The target is the UPF0235 protein HZA04_10305 from a Nitrospinota bacterium.

Target sequence: MKNWIKPVAGGAVLTCRVVPSASRSEIAGFTEEAVRIRIAAPPVDGKANAELERFLAKFLKVPKSAVAVVKGESGKLKKVMVAGIGPEELAKRLEEAK

Starting nanobody, numbered sequentially along the chain: QVQLQESGGGLVQAGGSLRLSCAASGSNYRFNVMGWYRQAPGKQRELVAHSTRALKTHYADSVKGRFTISRDNAKNTVYLQMNSLKPEDTAVYYCNALYIPDDDSATMYWGQGTQVTVSS

Computed backbone of the complex, before any changes:
């Protein structure tokens, strides 16, 4: 299991390294410790976090309510909970897009 | 040992209201998320609503405008106000809480569930 996915009952927690103020939101790569994600929103007033949630929900094809930033709200390294999808299927979807 | 205790379930007529409460005990954890899931007979458990420690809320589309989640961080307690209840809201409602300590482990705790029955 990759270090950037932790299984929990009912879903998984992702570790995301976020680069805000990008021209478009996209998955920018993977390290052992994080999914690197560019976010088309400034890092102010929760805008980058909201765009991260929107982007991941659309990318993973899960409801918007199923994706939430749960730790690291003010930092570059964020924990994101994804409900309703198992950690192996989640990793598969993220990695297949590259 | 973390324990989540739900209360406030019961039988109510369609159009009515209920308020669920869930208190976490057995630790002083600062839970990253507290929330509510439900499971109707023959269906999979589904997210209803959850609230982050910063009090940001997320709702399933089926309950938006009718249900309100709120959270008291000092009491480690989460609430679900359920208004305009419909028979399809009938389910066992489970409280949950997510804890992510500084070592980046992640643990989801679940309550035992409280029955909500909405009669037509």
């Amino acid at each position: 299991m990759k270090n950037w996915i932790k299984p929990v009952a009912g879903g998984a927690v992702l570790t995301c390294r976020v680069v805000p103020s990008a021209s478009r939101s996209e998955i920018a790569g993977f390290t052992e410790e994080a999914v690197r994600i560019r976010i088309a929103a400034p890092p102010v007033d929760g805008k980058a976090n909201a765009e991260l949630e929107r982007f991941l929900a659309k990318f993973l094809k899960v409801p918007k309510s199923a994706v939430a930033v749960v730790k690291g709200e003010s930092g570059k390294l964020k924990k994101v909970m994804v409900a309703g999808i198992g950690p192996e299927e989640l990793a598969k979807r993220l990695e297949e897009a590259k | 040992q973390v324990q989540l205790q739900e209360s406030g379930g019961g039988l109510v007529q369609a159009g009515g209201s209920l308020r669920l409460s869930c208190a976490a005990s057995g630790s002083n954890y600062r839970f990253n998320v507290m929330g509510w899931y439900r499971q109707a007979p023959g269906k999979q458990r589904e997210l209803v609503a959850h609230s982050t420690r910063a009090l940001k809320t997320h709702y399933a589309d089926s309950v938006k405008g009718r249900f309100t989640i709120s959270r008291d961080n000092a009491k480690n307690t989460v609430y679900l106000q359920m208004n305009s209840l419909k028979p399809e809201d009938t389910a066992v409602y489970y409280c949950n809480a997510l804890y992510i300590p500084d070592d980046d482990s992640a643990t989801m705790y679940w309550g035992q569930g409280t029955q909500v029955t909405v009669s037509s």

All structures and effects described here are model predictions, and none has been tested by experiment.

The T52->I variant is one to drop: it is predicted to bind worse than the starting design. In CDR2, threonine only grazes target V69, while the larger isoleucine rests against target A68. Binder Y37 also reaches the target's A9 and G10, and binder K56 gains a hydrogen bond to the backbone of target K64. With contacts being added, the interface offers no clear reason for the loss.

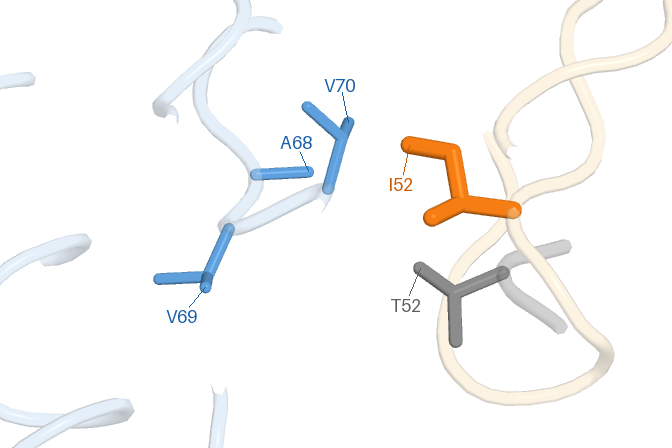
T52->I beside target A68, V69 and V70, with the old side chain in gray, the new one in orange and target residues in blue. These views use one predicted model apiece and draw its polar contacts as dashes; the text follows the consensus of the predictions, so the two can differ.

If you make N32->Q and Y59->F together, predicted binding goes up, and this variant becomes the current lead. In CDR1, glutamine keeps asparagine's contact with target V70 but gives up its backbone hydrogen bond, and binder V33 eases away from V70. In CDR2, Y59 only brushes target S65, and phenylalanine makes no lasting contact. The new Y37 and K56 contacts of the previous variant appear here too, so they alone cannot explain the gain. Neither change can be credited separately.

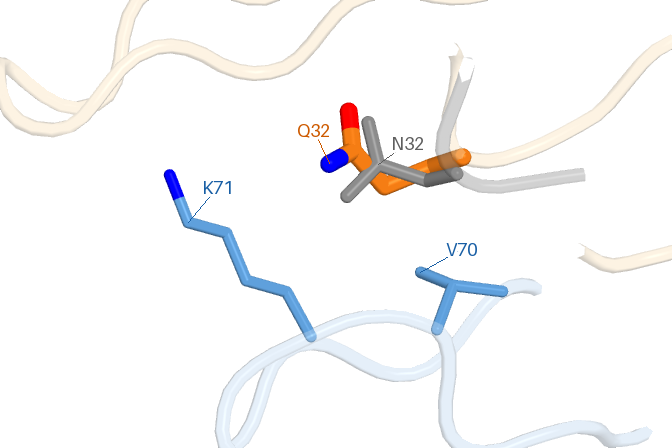
N32->Q with target V70 and K71.

Bearing V33->I, the binder is expected to bind far less strongly than the current lead. The extra methylene turns a glancing CDR1 contact with target V70 into packing against both V70 and M81. However, the binder sits differently: its L47 and H58 gain contacts around target S65, E53 and A68, while its Y37 loses the A9–G10 loop. The added bulk probably fits only by displacing the rest of the interface.

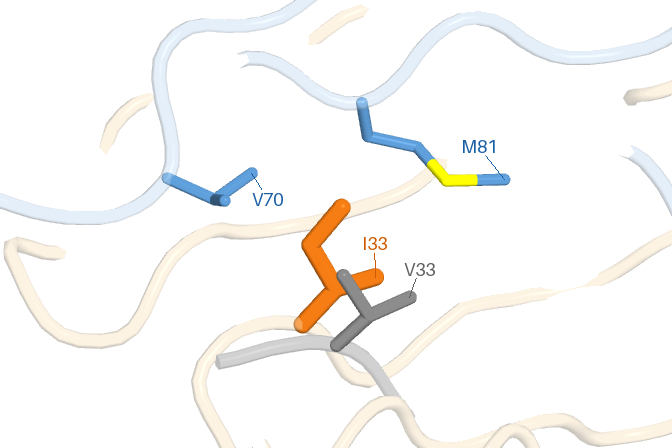
V33->I with target V70 and M81.

The consequence of P101->Q for complex formation is a predicted loss. This CDR3 proline hydrogen-bonds through its backbone to target K71, which glutamine scarcely reaches. The binder again moves, gaining contacts with target V70, S65 and E53 but pulling its Y37 off A9 and G10. Proline's rigid ring plausibly holds CDR3 in the shape needed to meet the K71 strand.

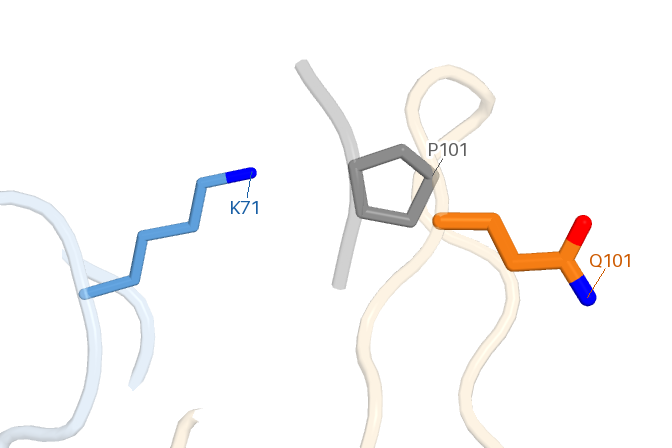
P101->Q with target K71.

The variant combining Q32->Y and T52->V is set aside, with much worse predicted binding. Both residues already lie against target V70; tyrosine extends to K71 and valine to A68. Binder R53 gains a salt bridge to target E73 and binder D104 settles against K79, while binder I100 loses target V13. The two effects cannot be separated, though this is a second decline in which position 52 trades its hydroxyl for a purely nonpolar side chain.

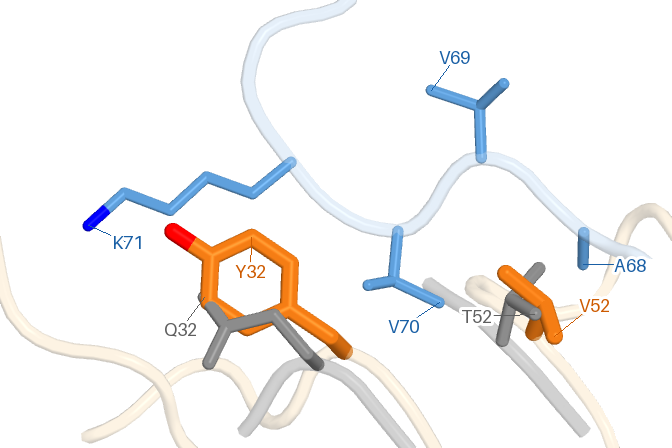
T52->V and Q32->Y with target A68, V69, V70 and K71.

With H58->N, predicted binding falls sharply. The CDR2 histidine hydrogen-bonds to target S65 and lies across S65, A66 and A83, whereas asparagine retains only the packing with S65. Nearby, binder K56 loses its hold on target K64 and S65, and small gains at V70 and K79 do not compensate. A flat ring seems to cover these small target residues in a way that a short amide cannot.

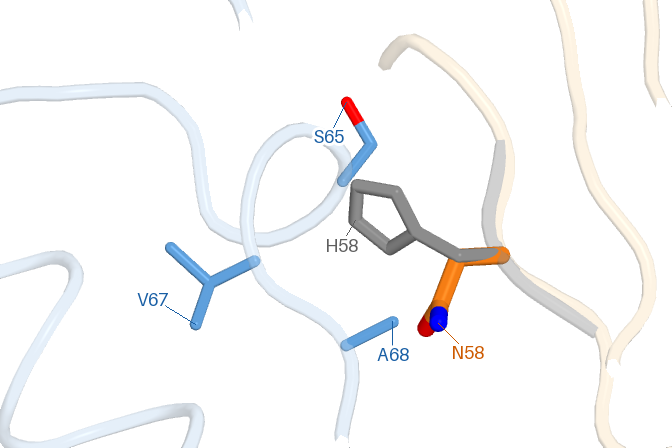
H58->N with target S65, V67 and A68, the old binder laid onto the new pose.

Carrying I100->V, the binder is modelled to bind less strongly. This CDR3 isoleucine sits among target V13, K71 and K79 and forms a backbone hydrogen bond to K71. Valine keeps that bond and both lysine contacts, but it misses V13, and neighbouring binder P101 loses its own bond to K71. The shorter side chain may fill the space between the lysines too poorly to seat the loop.

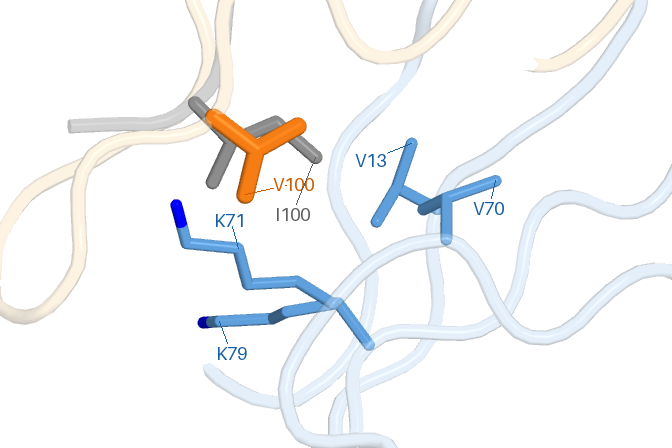
I100->V with target V13, V70, K71 and K79.

For T57->H, the predicted effect on complex formation is a loss. The CDR2 threonine is only marginally in touch with target S65, and histidine has no consistent partner, so the contacts do not explain the result. One possibility is that the bulky ring disturbs the segment carrying binder K56 and H58.

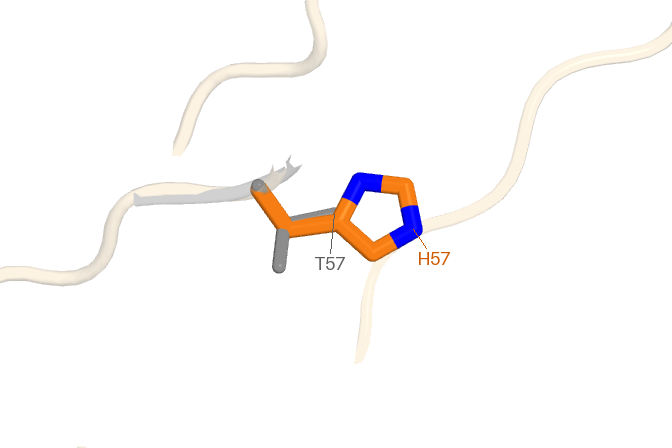
T57->H, with the old binder laid onto the new pose and no target residue close enough to draw.

The H58->W and D102->Q variant shows no real gain or loss in predicted binding, and the current lead stays. Tryptophan covers target S65, A66 and A83 as histidine does, without the hydrogen bond. In CDR3, glutamine gives up aspartate's salt bridge to target K71. Binder L47 takes over target G10 from Y37, and binder D104 meets K79. Set beside H58->N, this suggests that ring coverage matters more than the hydrogen bond at 58, although the two changes could be offsetting each other.

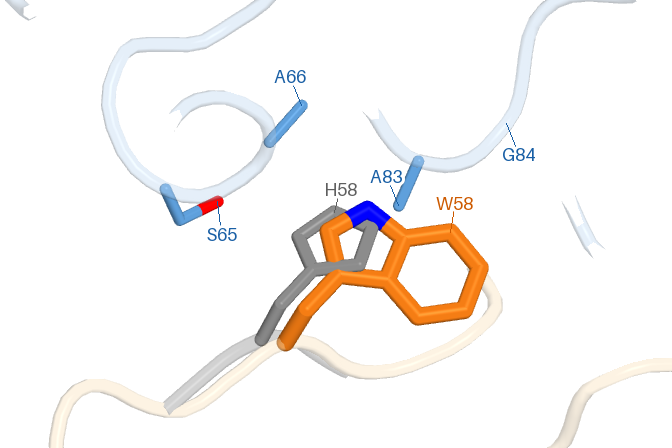
H58->W with target S65, A66, A83 and G84.

If you make I100->E, predicted binding drops steeply. The model can no longer place the binder reliably, so there are no new contacts to interpret. An acid might seem a natural partner for target K71 and K79, but isoleucine's role there is nonpolar packing, which also takes in V13. Lysine has a long hydrocarbon stem, and a carboxylate is probably a poor fit against it.

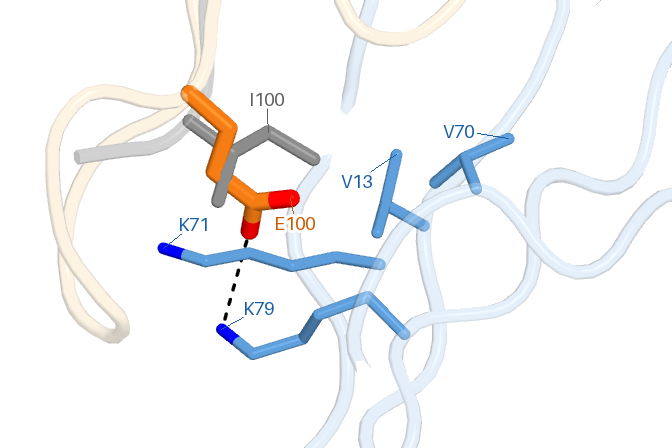
I100->E with target V13, V70, K71 and K79.

With the A106->E substitution, the binder is expected to bind more strongly, and the change joins the current lead. The CDR3 alanine hardly reaches target V8, whereas glutamate lies along target K6 and forms a salt bridge with K79. Binder V33 regains target V70, and binder I100 lets go of V13, so that last contact is evidently dispensable. The gain may come from engaging the lysines with an added polar side chain while leaving the isoleucine between K71 and K79.

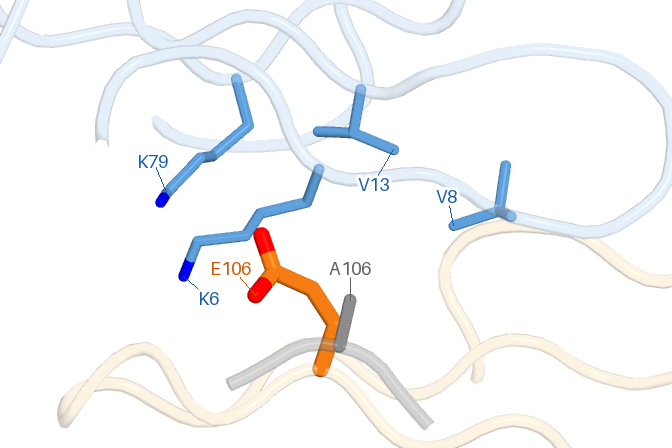
A106->E with target K6, V8, V13 and K79.

Together, K56->Y and I100->Y bring a large predicted loss, with no dependable model of the complex. Two well-connected residues are replaced at once. In CDR2, K56 forms a salt bridge with target E53, hydrogen-bonds to the backbone of K64 and V67, and rests on S65 and A68. Tyrosine cannot reproduce that charged network, and at position 100 it may be too large for the space by target K71 and K79. Either change could be responsible.

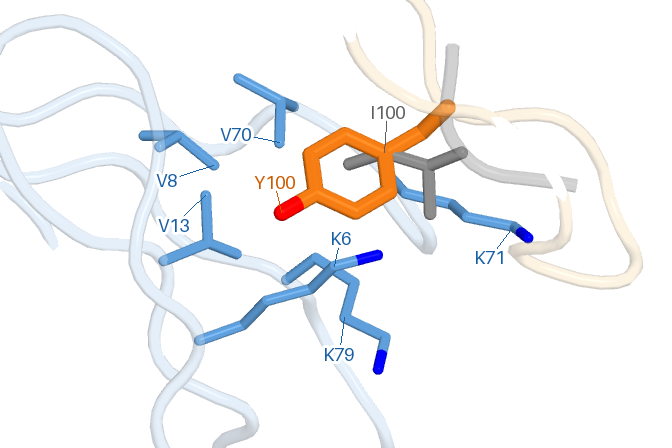
I100->Y with target K6, V8, V13, V70, K71 and K79.

The I100->L variant is predicted to bind about as well as the current lead and is not carried forward. Leucine preserves the backbone hydrogen bond to target K71 and the packing with K79. It loses the side-chain contact with K71, and binder E106 loses its salt bridge to K79, at little apparent cost. Alongside the valine and glutamate results, this points to a need for an aliphatic side chain of about isoleucine's size, with some freedom in its branching.

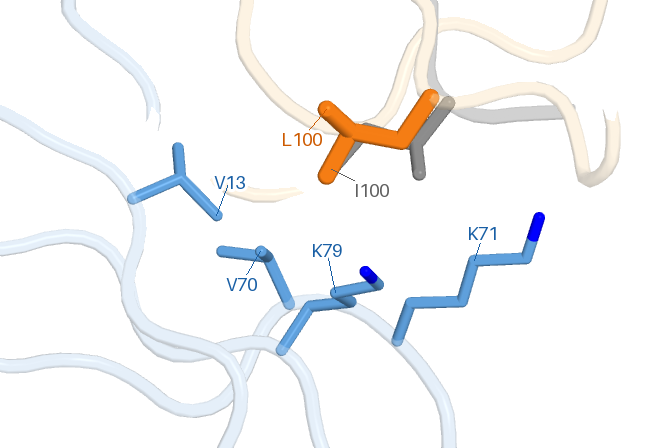
I100->L with target V13, V70, K71 and K79.

If you make M108->E, predicted binding rises, giving a new current lead. The CDR3 methionine lies against V8 and A9 in a target loop. Glutamate keeps both contacts and adds a hydrogen bond to the backbone of A9. Loops often leave backbone NH groups available, so the likely benefit is that glutamate's stem does the packing while its carboxylate accepts a bond from the main chain.

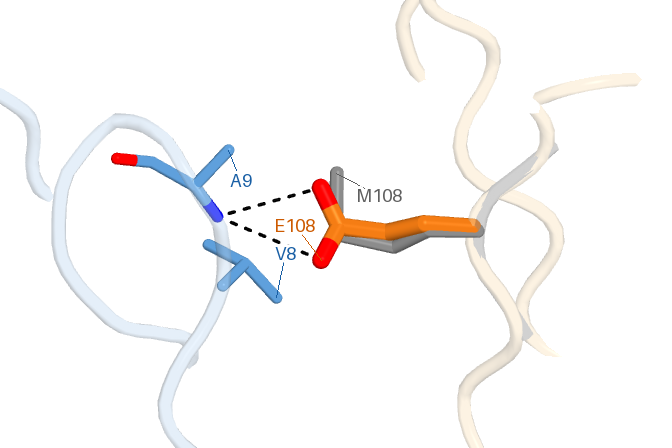
M108->E with target V8 and A9.

Bearing E106->M, the binder has essentially unchanged predicted binding strength, so glutamate stays. Methionine gives up the salt bridge to target K79, keeps the contact with K6 and adds nonpolar contacts with V8 and V13. This could be an even trade, or position 106 may contribute little now that binder E108 is present.

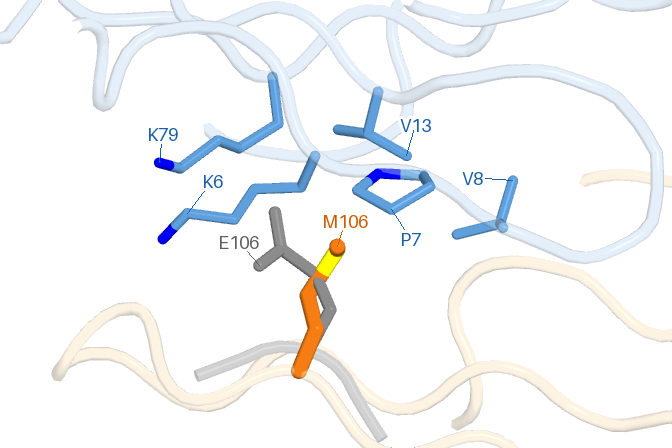
E106->M with target K6, P7, V8, V13 and K79.

L55->G makes no appreciable difference to predicted complex formation and is not adopted. Neither leucine nor glycine at this CDR2 position holds a contact with the target, and the only addition is binder Q32 touching target K71. The side chain appears to lie outside the interface, even though it adjoins binder K56.

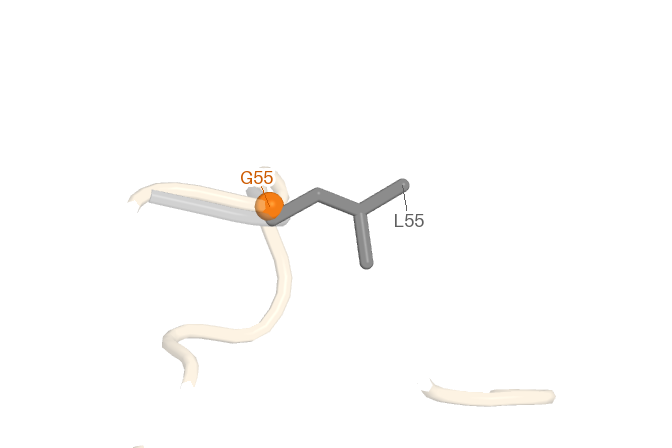
L55->G, with no target residue close enough to draw.

The T57->N variant neither gains nor loses in predicted binding, leaving the current lead in place. Asparagine skims target S65 just as threonine does. Given the decline with histidine, this position seems to tolerate a small polar residue better than a ring, for reasons that direct contacts do not reveal.

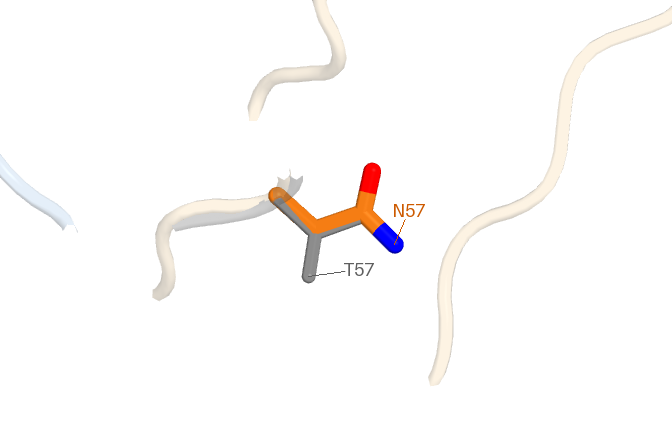
T57->N, with no target residue close enough to draw.

With E106->S, predicted binding stays about level, and glutamate is retained. Serine loses the salt bridge to target K79 and only grazes K6. Since both serine and methionine match glutamate here, neither the charge nor the length is essential in the current lead. The earlier gain over alanine therefore cannot safely be assigned to the salt bridge.

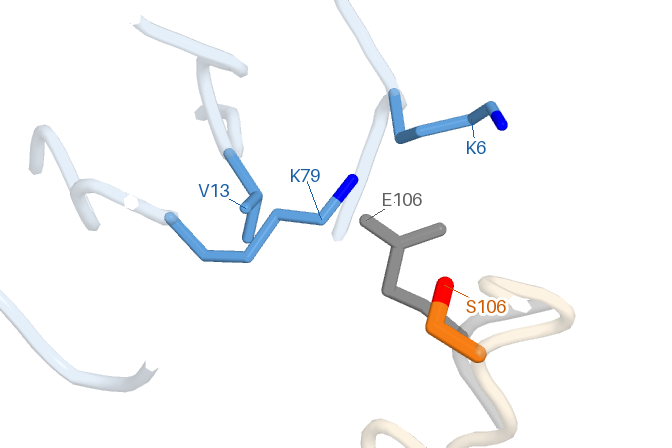
E106->S with target K6, V13 and K79.

The best design overall carries N32->Q, Y59->F, A106->E and M108->E. It is predicted to bind far better than the starting nanobody, with a confidently modelled interface.

Final sequence: QVQLQESGGGLVQAGGSLRLSCAASGSNYRFQVMGWYRQAPGKQRELVAHSTRALKTHFADSVKGRFTISRDNAKNTVYLQMNSLKPEDTAVYYCNALYIPDDDSETEYWGQGTQVTVSS

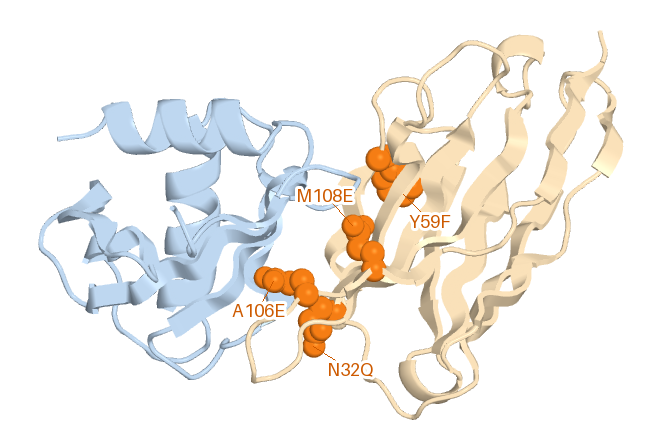
The final complex, with the target in pale blue, the binder in pale orange and the side chains that differ from the start as orange spheres.

The predictions favor a binder that holds three parts of this target at once. At the strand residues K71 and K79, they favor isoleucine or leucine at binder position 100 and proline at 101, with backbone hydrogen bonds to K71. Binder D102, D104 and E106 supply surrounding salt bridges, although the one from 106 is dispensable and the one from 102 may be. At the target's V8–G10 loop, they favor glutamate at 108, which both packs and bonds to the backbone, supported by framework Y37 and W110. Around the target's helical E53 and K64–A66, they favor a ring at 58, and the best design keeps K56 with its salt bridge and backbone bonds, though that lysine is never tested alone.

Between these regions, binder Q32, H50 and T52 rest on target V70 and M81, where extra hydrophobic contact does not bring better predicted binding. The changes to avoid are added bulk at 33, isoleucine and possibly valine at 52, histidine at 57, a short amide at 58, a smaller or acidic residue at 100, and glutamine in place of P101. Positions 55 and 106 appear to leave the most room for variation.